The target was a YdhG-like domain-containing protein from Devosia.

Target sequence: MKQPVATVLASHSKEMQSQLQDLRRTILAVASETDGVGTLEETLKWGQVSYLTTETGSGTTVRIDQDKKSGKAALYVSCKSNLLERYRALYPDSFAYEGDRAVIIGEQHDEAALRHVIAMALTYHLDKKKAR

Starting minibinder: NELRKAKKFMKKMIKALKEIKKKGYSEKKIDDVGDGFYQFFLNYPDLNSKESKKRIKKIKKAVFGDNYEKANKLLLELAKYVLKILEALQ

Every structure and binding outcome here was computed, with none measured by experiment.

We began with G34→E + K60→F + D66→E in the binder. G34 had grazed the target's W46, while K60 lay against that tryptophan and hydrogen-bonded to its backbone. D66 had hydrogen-bonded to the target's S78, C79 and K80. The modelled interaction got much weaker, so the starting sequence remained the working design. The mutant had no reliable docked position, and the blame could not be divided among its replacements.

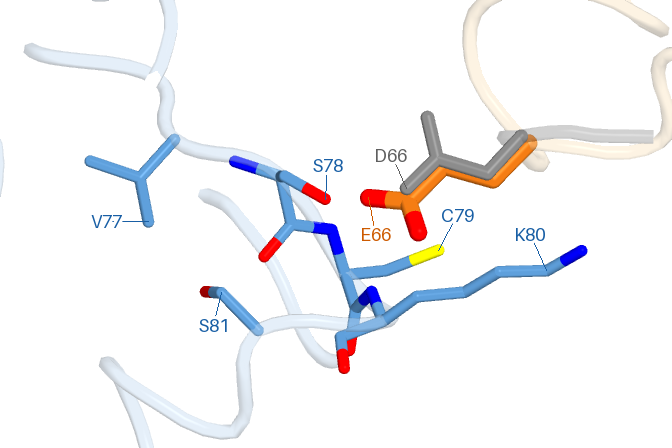
D66→E with the mutant laid onto the earlier pose near target S78, C79 and K80, the old side chain in gray, the new in orange and target residues in blue. The close-ups each come from a single predicted structure, whose polar contacts are dashed; a bond that most other predictions lack is treated as absent in the text.

Next came D35→F + I59→H + F64→W. The binder's D35 had formed a salt bridge with target K45, I59 had touched target W46, and F64 had rested against target W46, Q48, R63 and R101. This combination weakened the modelled interaction greatly. The binder shifted: F35 took over much of the patch F64 had covered, W64 moved to target K80, and H59 found no lasting partner. Hydrogen bonds to target W46 were lost too, and the new aromatic contacts apparently could not compensate.

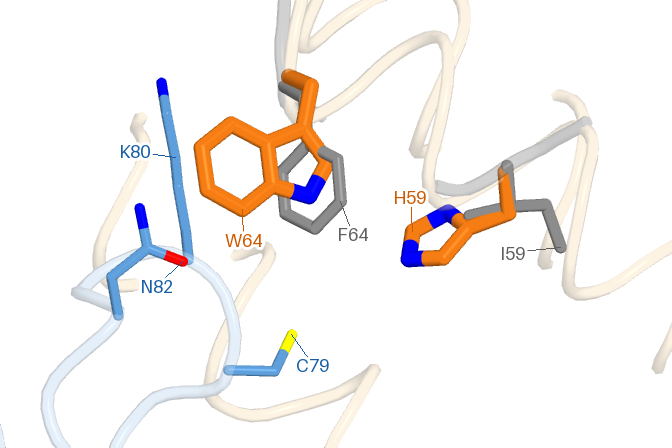
F64→W and I59→H near target C79, K80 and N82, with the old binder laid onto the new pose.

In G34→Y + K60→M + F64→V, all three original residues had bordered the target's W46, with F64 also reaching its Q48, R63 and R101. Again the modelled interaction was far weaker. No dependable pose emerged. Tyrosine may have crowded the tryptophan, or valine left a gap, but these effects were not separable.

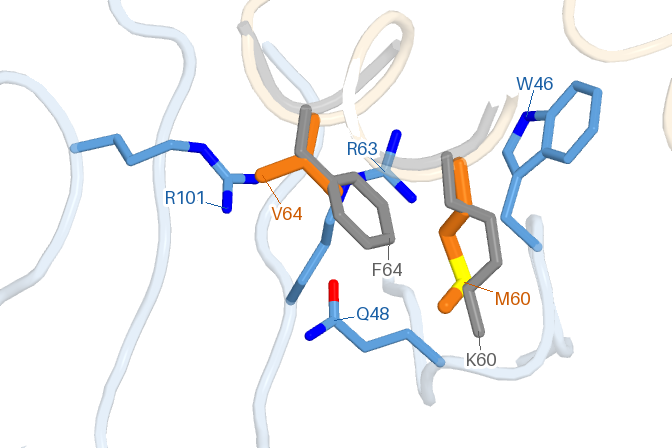
F64→V and K60→M near target W46, Q48, R63 and R101, with the mutant laid onto the earlier pose.

The mutant D31→E + V63→Y + L75→M involved three binder helices. D31 had leaned on target K45 and hydrogen-bonded to target W46, which the binder's V63 and L75 also touched. A large drop in the modelled interaction followed, and the binder's placement became uncertain. Each new side chain was longer, so together they may have overfilled the space around the tryptophan.

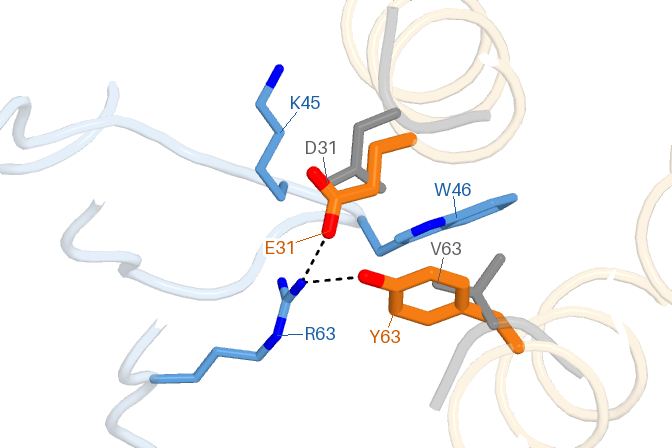
D31→E and V63→Y shown with target K45, W46 and R63.

With F9→Q + K11→R + I56→M, we came to binder residues that had no consistent contact with the target. The modelled interaction became much weaker. The binder's M56 and I30 now reached target W46, and D35 bonded to its backbone, but hydrogen bonds from binder E27, K60 and D66 disappeared. Perhaps methionine nudged the tryptophan, or losing phenylalanine disturbed the binder's own packing.

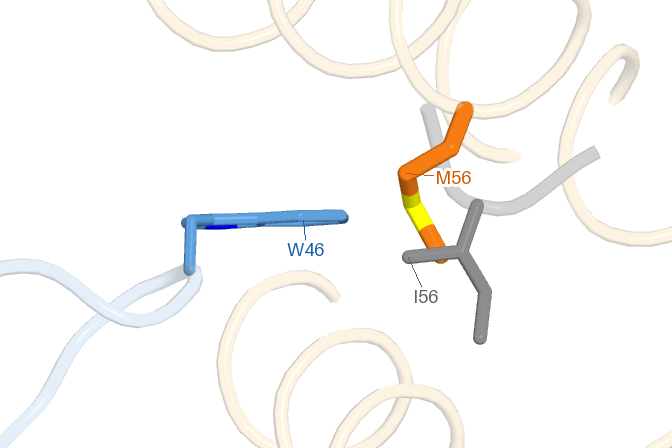
I56→M shown with target W46.

Then came K7→I + E27→Q + D66→A. The binder's K7 had made no lasting target contact, while E27 had hydrogen-bonded to target T61 and formed a salt bridge with target R63. D66 had bonded to the target's S78–K80 stretch. The modelled interaction got stronger, and this mutant became the working design. Q27 kept the bond to T61 without the salt bridge, A66 merely touched K80, and I7 stayed off the interface. The binder's I30 also settled against target W46, which may have helped, though no single replacement could be credited.

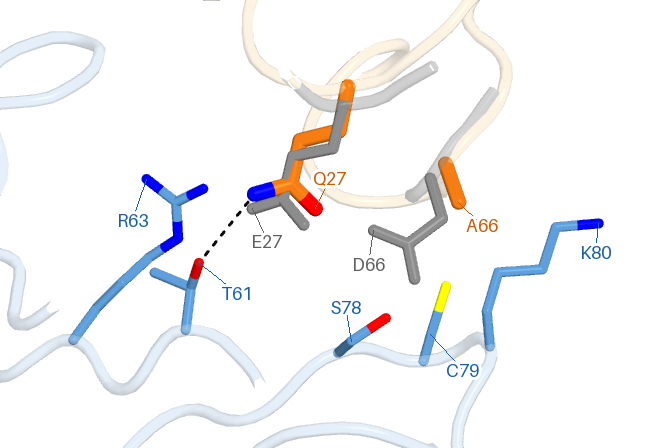
D66→A and E27→Q shown with target T61, R63, S78, C79 and K80.

On that background came I30→L + K57→N + L75→M. The binder's I30 and L75 had both touched target W46, and K57 had sat near the like charge of target K68. The result was a far weaker modelled interaction, without a trustworthy pose. Any relief of charge repulsion was seemingly outweighed, possibly by the altered shapes beside the tryptophan.

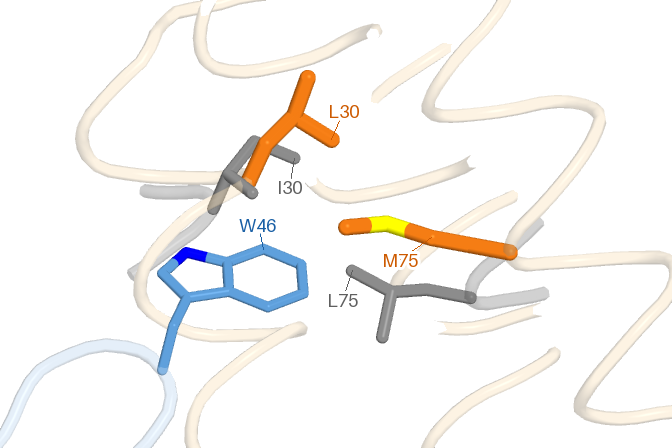
L75→M and I30→L shown with target W46.

D31→S was a single replacement, at the binder aspartate that lay along target K45 and hydrogen-bonded to target W46. The modelled interaction weakened sharply. No clear docking remained. Serine can hydrogen-bond, but it is shorter and uncharged, and probably could not serve both neighbours as the carboxylate had.

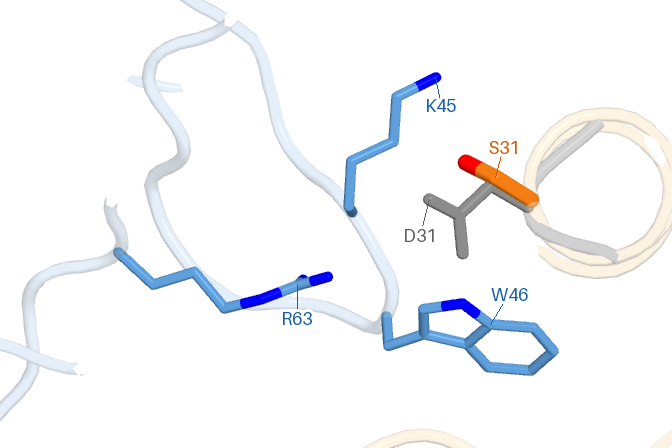
D31→S near target K45, W46 and R63, with the mutant laid onto the earlier pose.

A66→D restored the original residue in the binder's loop, where alanine had only touched target K80. This strengthened the modelled interaction, and the mutant became the working design. Aspartate regained hydrogen bonds to target S78 and K80, along with contact with C79. A short carboxylate is well suited to accepting bonds from hydroxyl and backbone NH groups, which likely explained the gain. It also suggested that the earlier improvement had come despite the alanine.

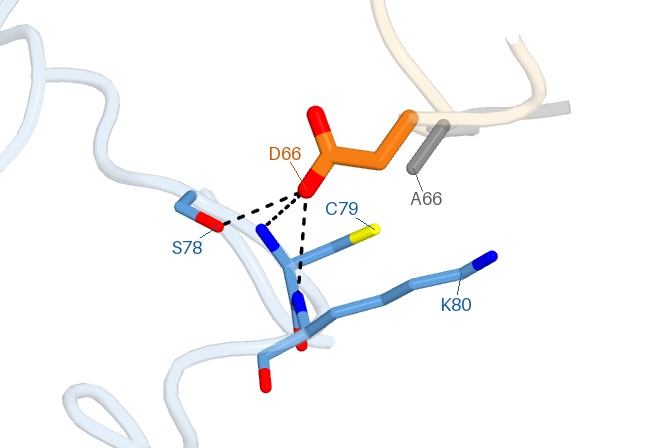
A66→D shown with target S78, C79 and K80.

I59→E changed an isoleucine in the binder's third helix that rested against target W46. The modelled interaction came out much weaker, and the binder had no well-defined position. A charged group is costly to bury, and glutamate was presumably a poor substitute for hydrocarbon beside the indole ring.

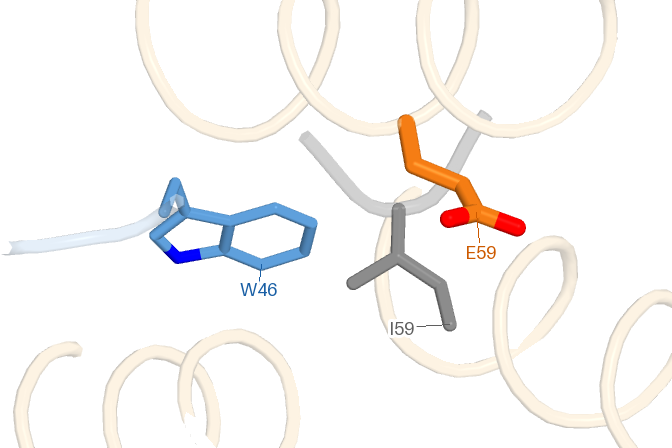
I59→E shown with target W46.

In K60→Y + F64→Y + D66→E, the binder's K60 had bonded to the backbone of target W46, F64 had covered that residue and its neighbours, and D66 had held target S78–K80. Together the replacements made the modelled interaction far weaker. The complex could not be placed with confidence. Even the added hydroxyl at 64 or the extra carbon at 66 might have mattered, but neither was tested alone.

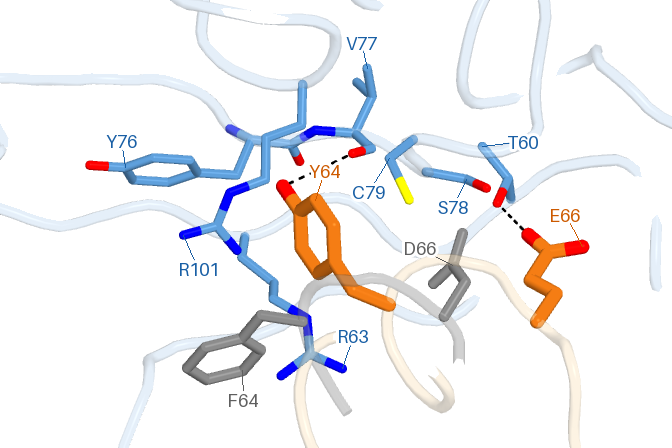
F64→Y and D66→E shown with target residues including R63, Y76, S78, C79 and R101.

D35→E lengthened the binder residue that formed the salt bridge with target K45, keeping its charge. The modelled interaction fell steeply. E35 had no stable partner, and the binder's I30 and Y38 lost their hold on target W46, while D66 added only a contact with target S78. The salt bridge therefore seemed to depend on reach as well as charge.

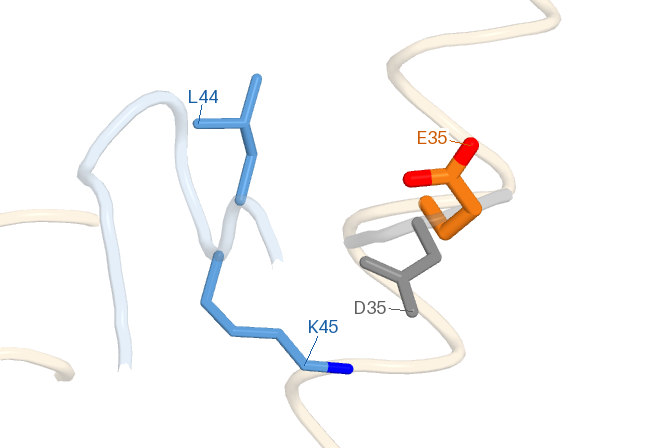
D35→E shown with target L44 and K45.

G65→L sat at the end of the binder's third helix, where glycine had brushed target C79 and K80. Here the modelled interaction was greatly weakened. Leucine only skimmed target C79 and R101. The binder's F64 picked up target Y76, but Y38 and K60 lost their hydrogen bonds to the backbone of target W46. Glycine often permits a tight turn at a helix end, and leucine may have distorted it.

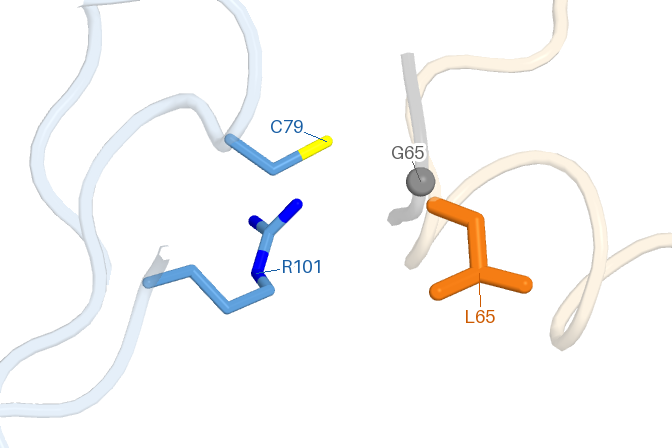
G65→L shown with target C79 and R101.

I30→Y replaced the isoleucine in the binder's second helix that lay against target W46. We saw a much weaker modelled interaction and no convincing pose. The ring was plausibly too large, and since the earlier mutant containing leucine here had also fared badly, isoleucine's particular shape may have mattered.

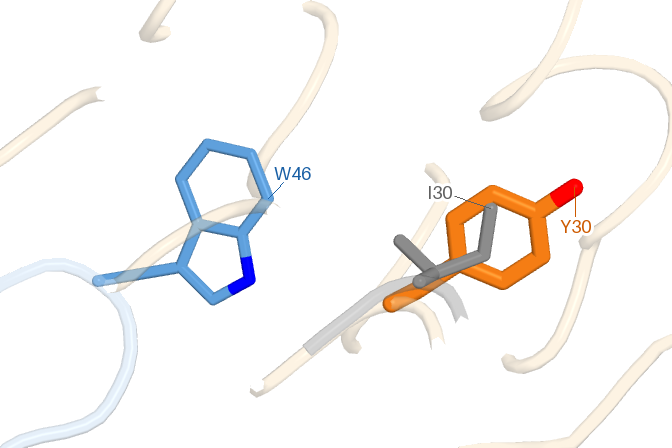
I30→Y shown with target W46.

D66→N exchanged acid for amide at the binder residue bonded to target S78 and K80. The modelled interaction weakened substantially. Asparagine still touched target C79 and K80, but the hydrogen bonds were gone, probably because an acceptor oxygen had become a donor group. The contacts did not explain why this appeared to cost more than alanine had.

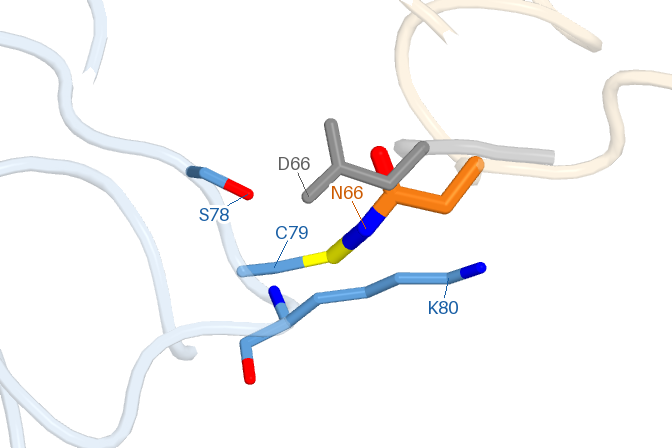
D66→N shown with target S78, C79 and K80.

Q27→F altered the binder glutamine that hydrogen-bonded to target T61. With it, the modelled interaction grew far weaker, and the docking was unresolved. Both glutamate and glutamine had supplied that bond, whereas phenylalanine could not, and its bulk may have added to the problem.

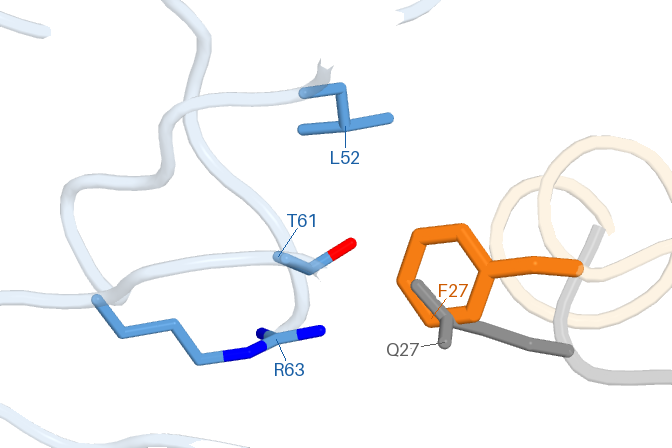
Q27→F shown with target L52, T61 and R63.

G34→S added a small polar side chain where the binder's glycine had only just met target W46. The modelled interaction lost much of its strength. Serine pressed against the tryptophan and the binder shifted. Its D31 gained a salt bridge with target K45 and F37 reached W46, but Q27 lost its bond to target T61, and I30 and D31 lost their contacts with W46. The side chain seemed to occupy room the tryptophan needed.

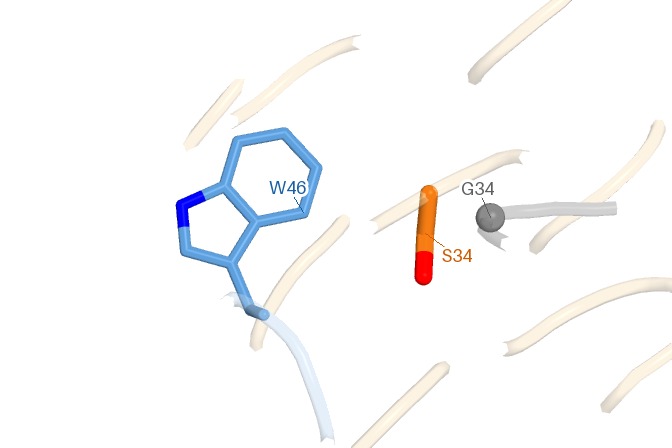
G34→S shown with target W46.

G34→A put just a methyl group at that same glycine beside target W46. Once more, the modelled interaction was much weaker. Alanine touched the ring, the binder moved, and the same contacts were lost as with serine. This pointed to size rather than polarity, consistent with the earlier mutants carrying glutamate or tyrosine here.

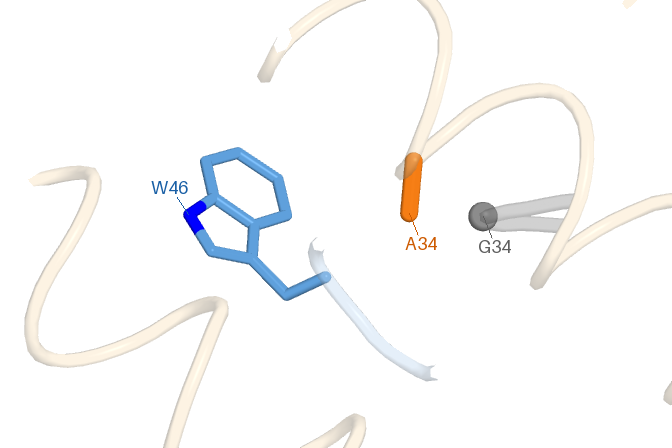
G34→A shown with target W46.

The best design overall was thus the one obtained by restoring D66. It differed from the start only by K7→I + E27→Q, whose separate contributions remained unknown. Its modelled interaction was far stronger than the starting design's, and its interface was predicted with confidence.

Final minibinder: NELRKAIKFMKKMIKALKEIKKKGYSQKKIDDVGDGFYQFFLNYPDLNSKESKKRIKKIKKAVFGDNYEKANKLLLELAKYVLKILEALQ

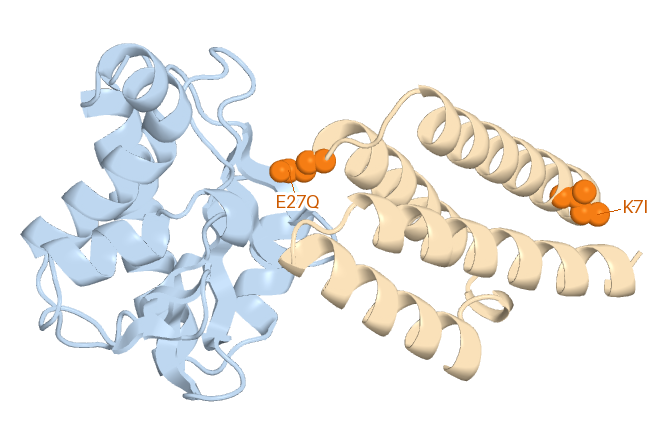
The whole final complex, with the target in pale blue, the binder in pale orange and side chains that differ from the start as orange spheres.

So what did this target want? Above all, the predictions favored a close-fitting pocket for its exposed loop tryptophan, W46. The binder lined that pocket with hydrophobic I30, I59, V63, F64 and L75, with F64 extending across target Q48, R63 and R101. The binder's Y38 and K60 lay against the tryptophan and hydrogen-bonded to its backbone, while glycine at 34 appeared to leave room for the ring. Support for individual residues was firmest at 30, 34 and 59, where single replacements were tested.

Around the pocket, the predictions favored short acids on the binder: D31 for target K45 and W46, D35 for the salt bridge with K45, and D66 for target S78–K80. They also favored a hydrogen-bonding side chain at binder position 27, facing target T61, and glycine at 65. They disfavored side chains at either glycine, a bulky ring at 27 or 30, an acid at 59, and lengthening D35 or neutralizing D31 or D66. In these models, extra contacts counted for little when they displaced the fit around the target's tryptophan.